User: How does this 94-residue minibinder sit on its target, a lipoprotein?

Target sequence: MNNIYKISCIFLFSISCMSAFATEENIYRGLGKGAAQFPDFKTLQQKGLIPNKPTVSRADYNDVYQFKKPYQFLGQNFVLLFDEYMSEYAGCCVNEGWGAIFAKASDLKQIQQFAQRNQCKIEKMDLDSKYYYGYEVKKLAKNKEYYELSCRENDVE

Starting binder: MLKLKLKLKDGSEYEFRELPAPKSKDKNGAKPLERFELIAKGYSVVVDVFEQDGKVKFQVNIAALDPDKPAPKPEIVDTPEEALEVIKKFLDKQ

Predicted complex (target, then binder):
Amino acid sequence: MNNIYKISCIFLFSISCMSAFATEENIYRGLGKGAAQFPDFKTLQQKGLIPNKPTVSRADYNDVYQFKKPYQFLGQNFVLLFDEYMSEYAGCCVNEGWGAIFAKASDLKQIQQFAQRNQCKIEKMDLDSKYYYGYEVKKLAKNKEYYELSCRENDVE
Amino acid sequence: MLKLKLKLKDGSEYEFRELPAPKSKDKNGAKPLERFELIAKGYSVVVDVFEQDGKVKFQVNIAALDPDKPAPKPEIVDTPEEALEVIKKFLDKQ
Repeated sequence: MNNIYKISCIFLFSISCMSAFATEENIYRGLGKGAAQFPDFKTLQQKGLIPNKPTVSRADYNDVYQFKKPYQFLGQNFVLLFDEYMSEYAGCCVNEGWGAIFAKASDLKQIQQFAQRNQCKIEKMDLDSKYYYGYEVKKLAKNKEYYELSCRENDVE
Repeated sequence: MLKLKLKLKDGSEYEFRELPAPKSKDKNGAKPLERFELIAKGYSVVVDVFEQDGKVKFQVNIAALDPDKPAPKPEIVDTPEEALEVIKKFLDKQ
């Protein structure tokens, strides 16, 4: 965990430590829309890590962003980000928040701890489906295990 | 239950498949019941069956798999036949 503030530095927040260490985790804890903080999609777009327009738009109320190349976070290779939100009246069935697909690259301990701290859920991705939120599953490499990290408002009771 | 079959004007046929029920909470008094998906003509069509105010309703969401194509706004109807009509009217133009 990266704490933006240190309690012993009441006025200063230990500013130099926090701003110099805006860590990868802090980037993914951007402004939240549910049980967990969203990634900072705007920063990821500005850095050219994901496209400015969704790769797939509004499938099951998700905007899907494909990383331009697999992005390392907490020991795993992230390939897709999802932003689930209600842009207009939908009546029902929107689980607001964010999700991501990663390819397993190491043991899952770090990302499982992240999920616990942030009220997220990790599930193995079903690779037999043709589409996942409108993204064509066959575009993923077939010799890898994929998981979804979901940080949406109804994922954890 | 509603494994709906959709036939378009051009003779093509599509079947819905059932997806896991939505994970949303009882938002606005709505309770999700079932979810069906159909992929056709470059679109992802999801029908959410939910209960609200003692009535079963059908929410149709049509999303373009090509981000450069327009997609209609979500629509809520009262019967599966109406949901099919919304979907057929849109897809027949594609």

Reply: In the model, its sheet and neighbouring loops cover two main patches. Binder P22, S24, A30, P32, D48 and F50 gather around target C92 and C93, while binder R35, Q59, N61 and A63 meet the target stretch from R58 to Y61. Binder I39 and L65 also rest on target Y131. All structures and outcomes here are computed predictions, untested by experiment.

User: Binder loop residue P74 only grazes target Y61 and Y89. What does P74V do to affinity?

Reply: It raises predicted affinity, so this mutant becomes the parent sequence for further mutations. The V74 backbone hydrogen-bonds to target E88. Replacing proline frees a backbone NH and relaxes the chain's geometry, either of which could allow that bond.

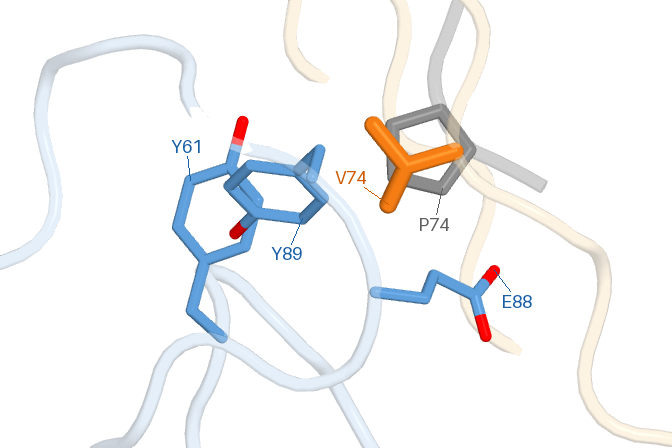
P74V beside target Y61, E88 and Y89, with the old side chain gray, the new one orange and target residues blue. Only one of the repeated predictions is pictured each time, with dashes for its possible hydrogen bonds; some don't hold up in repeat predictions, and the text doesn't count them.

User: Loop residue P22 lies against target C93, and strand residue I76 brushes target G91. Does P22S+I76Q improve or worsen binding?

Reply: It greatly improves predicted binding, and both mutations are kept. S22 eases away from target C93, while Q76 hydrogen-bonds to the backbone of target A90. Binder K23 gains contact with target N95 and a salt bridge to target D155, and binder S24 meets target V94. The new polar bond or a more adaptable loop could be responsible.

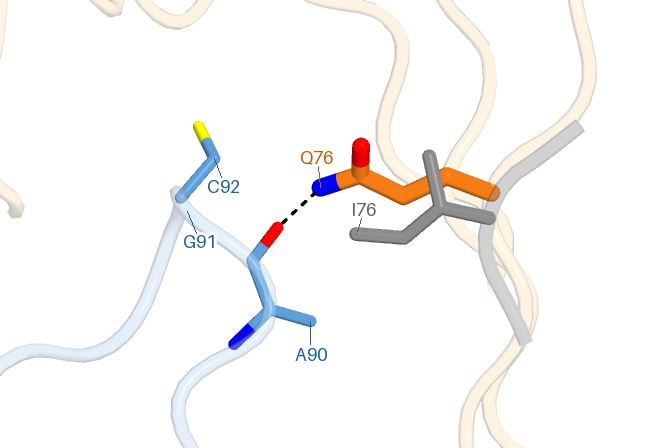
I76Q with target A90, G91 and C92.

User: Strand residue Q59 hydrogen-bonds to target Y61 and the target C92 backbone, while loop residue K73 skims target E88. What is the expected effect of Q59I+K73R on binding?

Reply: Decline. The parent sequence stays. I59 touches target C92 without either hydrogen bond, and R73 finds no lasting partner. The lost bonds are a plausible cause, though this pair cannot separate the two mutations.

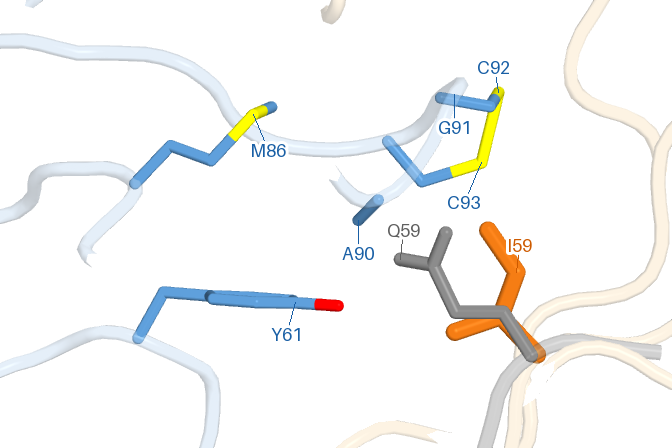
Q59I with target Y61, M86 and A90 through C93.

User: Loop residue S24 contacts target C93 and V94 and hydrogen-bonds to the latter's backbone. Does binding drop with S24A?

Reply: Yes, predicted binding drops sharply. A24 keeps both neighbours but loses the bond, the binder shifts, and its K23 lets go of target N95 and D155. The serine hydroxyl probably anchors this loop.

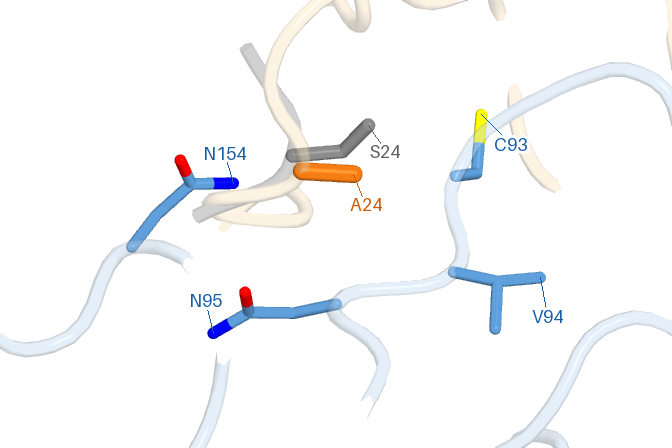
S24A among target C93, V94, N95 and N154.

User: D68, in a binder loop, forms a salt bridge with target K53. Should D68W be avoided?

Reply: Yes, modelled binding falls. W68 leans on target K53, and binder P67 and S22 gain hydrogen bonds to target K53 and C93, respectively. These apparently fail to repay the lost charge pair, along with the separation of binder K23 from target D155 and binder P32 from target C92.

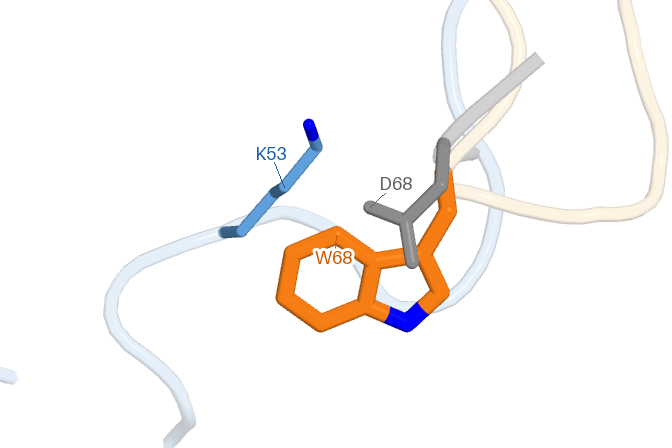
D68W next to target K53.

User: Loop residue K23 touches target N95, pairs with target D155 and bonds through its backbone to target N154, though it lies near the target's positive K121. Strand residue R35 pairs with target D60. Does binding get worse or better with K23A+R35N?

Reply: Much worse, by prediction. The mutant has no reliable placement on the target, so its contacts cannot be read. Removing two positive side chains that paired with acidic residues may explain this, but neither can be blamed individually.

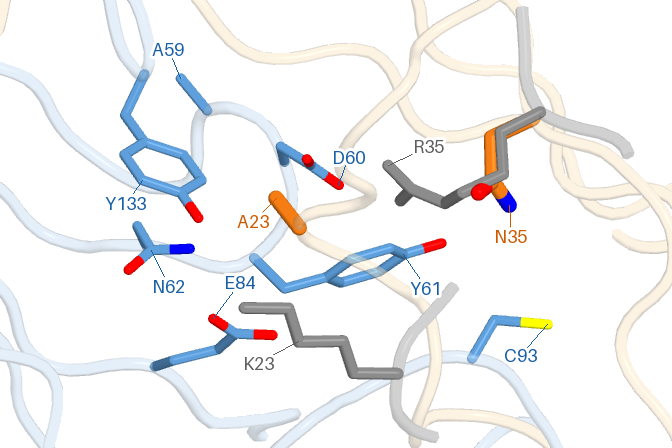
K23A+R35N overlaid on the parent's pose, with target residues including D60, Y61 and C93.

User: Strand residue I39 rests on target Y131. What does I39W do to affinity?

Reply: It reduces predicted affinity severely, leaving no convincing bound arrangement. Tryptophan is hydrophobic too, but its broad rings may not fit where isoleucine does.

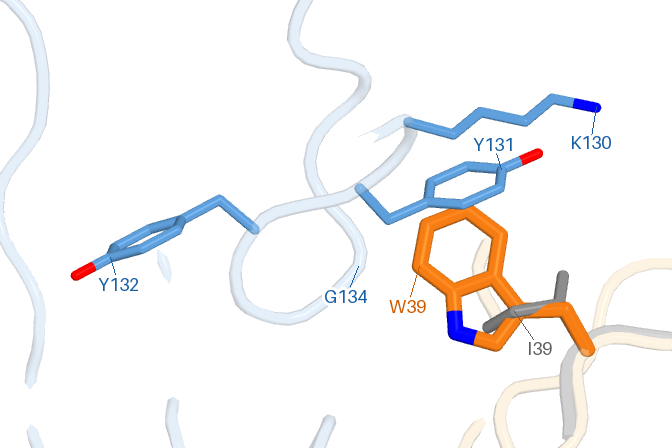
I39W superimposed on the parent's pose, near target K130, Y131, Y132 and G134.

User: Q59 has those hydrogen bonds to target Y61 and C92. Does Q59I alone improve or worsen binding?

Reply: It worsens computed binding, even without K73R. I59 lies against target A90 and C92, but its side chain cannot hydrogen-bond, and binder N61 also loses its bond to the target R58 backbone. The glutamine amide seems to support a small polar network.

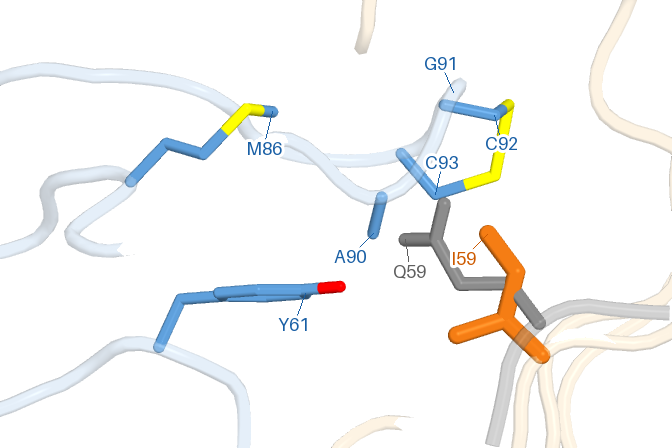
Q59I alone, with target Y61, M86 and A90 through C93.

User: Strand residue A64 makes only glancing contact with target V56 and S57. Give me a verdict on the predicted binding consequence of A64L.

Reply: Decline, and a large one. L64 gains a backbone-to-backbone bond with target S57, and binder K25 pairs with target E157. However, the salt bridges from binder K23 and D68 to target D155 and K53 disappear. The added bulk may disturb how the binder seats.

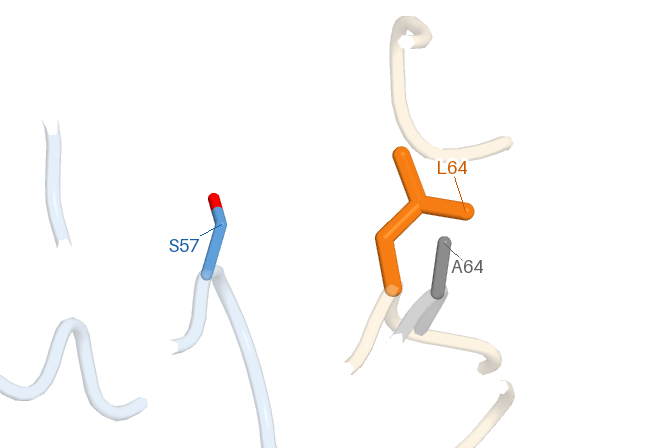
A64L beside target S57.

User: Strand residue Q52 has no persistent contact with the target. Does binding drop with Q52I?

Reply: Yes, it is predicted to drop. I52 has no steady partner either. Elsewhere, binder S22 gains a bond to the target C93 backbone, and binder P32 leaves target C92. These contacts do not clearly explain the result.

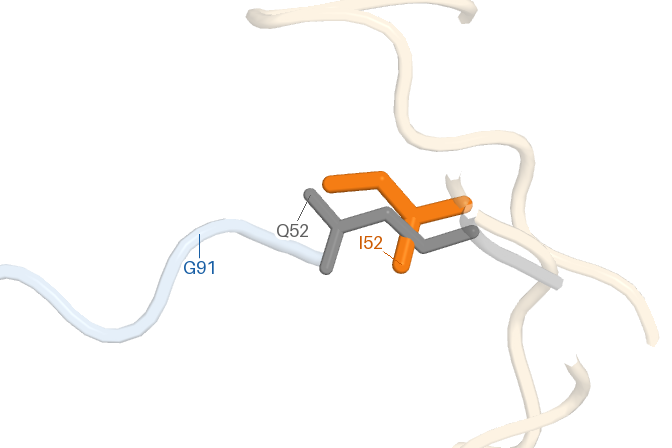
Q52I with target G91.

User: R35 reaches from its strand to form a salt bridge with target D60. Should R35K be avoided?

Reply: No, it boosts predicted binding and joins the parent sequence. K35 keeps the salt bridge and also nestles against target D60, while binder S22 bonds to the target C93 backbone. The slimmer lysine may fit well enough to outweigh some losses: binder K23 leaves target N95 and D155, and binder K27 leaves target E153.

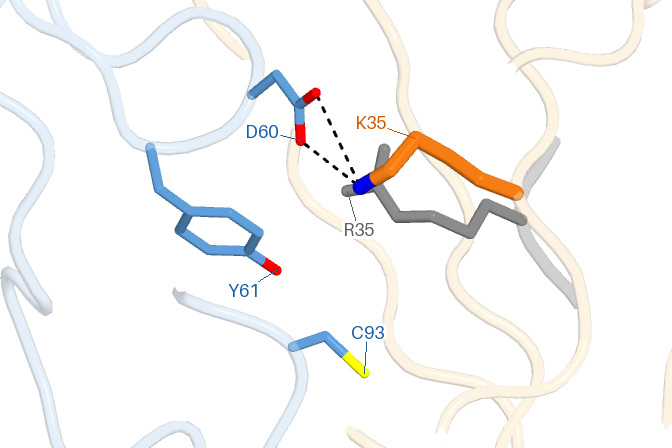
R35K with target D60, Y61 and C93.

User: K23 now touches target N154 and bonds to it through the backbone, still near target K121. Is binding worse or better with K23Y?

Reply: Worse, according to the prediction. Y23 only brushes target D60, E84, C93, N95, Y132 and Y133. Binder S22 loses its bond to target C93, and binder S24 its packing against target V94. Loosening the loop probably costs more than relieving the charge repulsion gains.

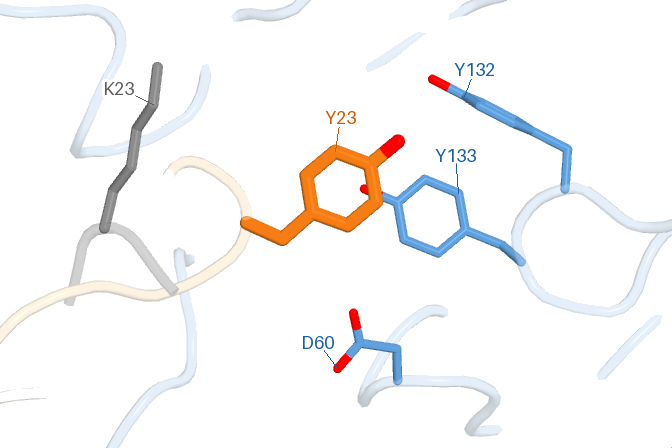
K23Y near target D60, Y132 and Y133, with the parent binder overlaid on the mutant's pose.

User: Strand residue A63 sits against target R58 and A59. What does A63L do to affinity?

Reply: It cuts expected affinity drastically, and no dependable binding position emerges. Alanine's methyl group likely occupies a space too tight for leucine.

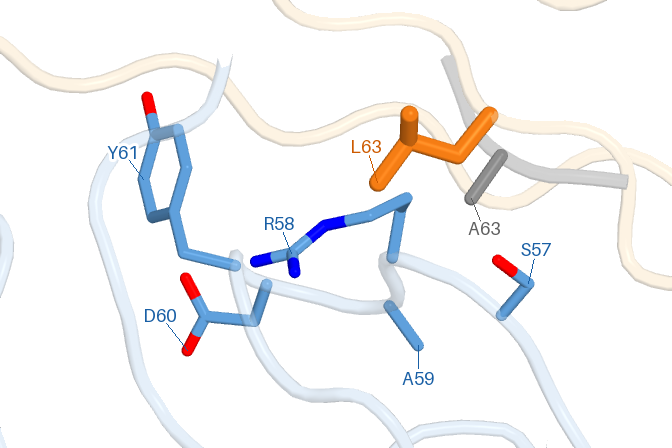
A63L with target S57 through Y61.

User: Q59 currently touches target A90 as well as bonding to target Y61 and C92. Does Q59F improve or worsen binding?

Reply: It worsens predicted binding greatly. F59 contacts target A90 and C92 without the hydrogen bonds. Binder S24 and P32 gain contacts with the target cysteines, but binder L65 comes off target Y131. As with isoleucine, nonpolar contact seems a poor substitute for the amide.

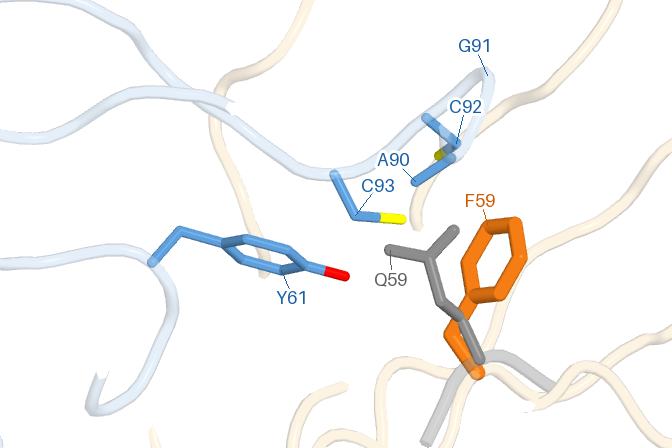
Q59F with target Y61 and A90 through C93.

User: In the present parent sequence, D68 no longer holds a steady target contact. What change in binding is predicted for D68L?

Reply: None, essentially, so the parent sequence stays. L68 is also unengaged, though binder K27 regains its salt bridge to target E153. Unlike D68W, this mutation has no bridge to target K53 to break, which may explain the tolerance.

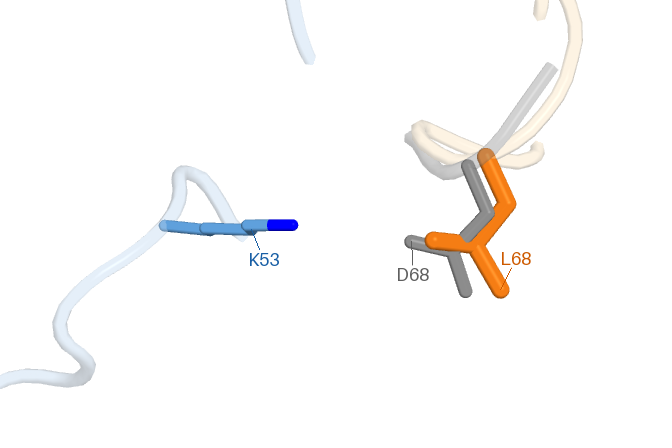
D68L with target K53.

User: Returning to A63 and its contact with target R58 and A59, does binding drop with A63Y?

Reply: Yes, modelled binding drops steeply. Y63 keeps both neighbours and binder P67 reaches target T55, so the contacts alone do not explain it. Together with A63L, it suggests that this position needs a small side chain.

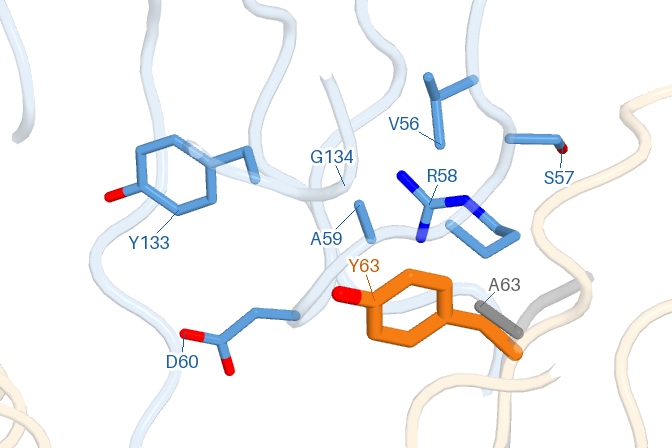
A63Y with target V56 through D60, Y133 and G134.

User: I39 contacts target Y131, and F50 on the next strand covers target C92 and C93. Should I39W+F50L be avoided?

Reply: Yes, predicted binding falls heavily, with no trustworthy docked arrangement. I39W did that alone, so F50L offers no evident rescue, and its own effect remains unknown.

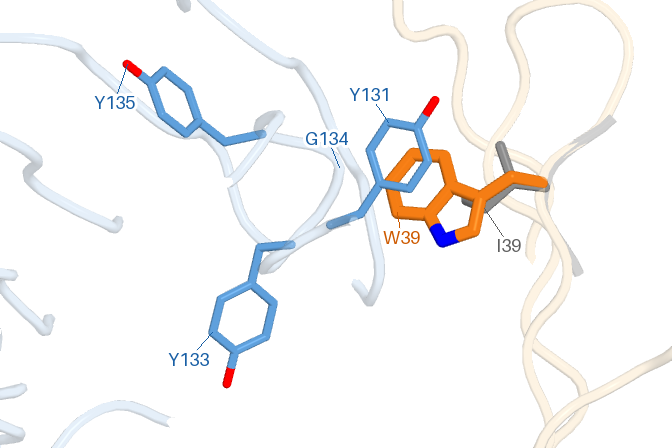
I39W from the double mutant, overlaid on the parent's pose near target Y131, Y133, G134 and Y135.

User: Which design comes out best overall?

Reply: The one carrying P22S+R35K+P74V+I76Q, which is predicted to bind far better than the starting design.

Final binder: MLKLKLKLKDGSEYEFRELPASKSKDKNGAKPLEKFELIAKGYSVVVDVFEQDGKVKFQVNIAALDPDKPAPKVEQVDTPEEALEVIKKFLDKQ

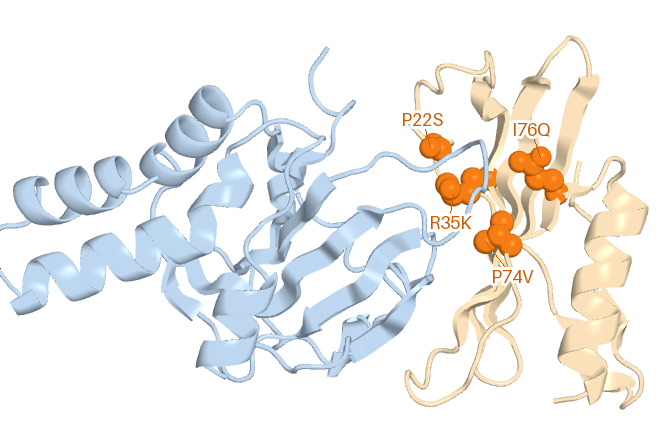
The final complex, with the target pale blue, the binder pale orange and side chains changed from the start as orange spheres.

User: What does this target want from a binder?

Reply: The predictions favor close packing around target C92 and C93, supplied by binder A30, P32 and F50, together with polar side chains that bond to that target loop's backbone. Binder S22, S24, Q59 and Q76 provide those bonds, with the clearest evidence for serine at 24 and glutamine at 59.

Along target R58 to Y61, they favor lysine at binder position 35 to pair with target D60 and a small alanine at binder position 63, while binder N61 adds a hydrogen bond. Binder I39 and L65 offer medium-sized hydrophobic side chains to target Y131, and binder K23 and K25 lie against target N154. Valine is preferred to proline at binder position 74, although its bond to target E88 does not persist in the final design.

The predictions argue against extra bulk at binder positions 39, 63 and 64, tyrosine at 23, and nonpolar replacements at 24, 52 and 59. New contacts alone are a poor guide, since several mutants gain some and still lose predicted affinity.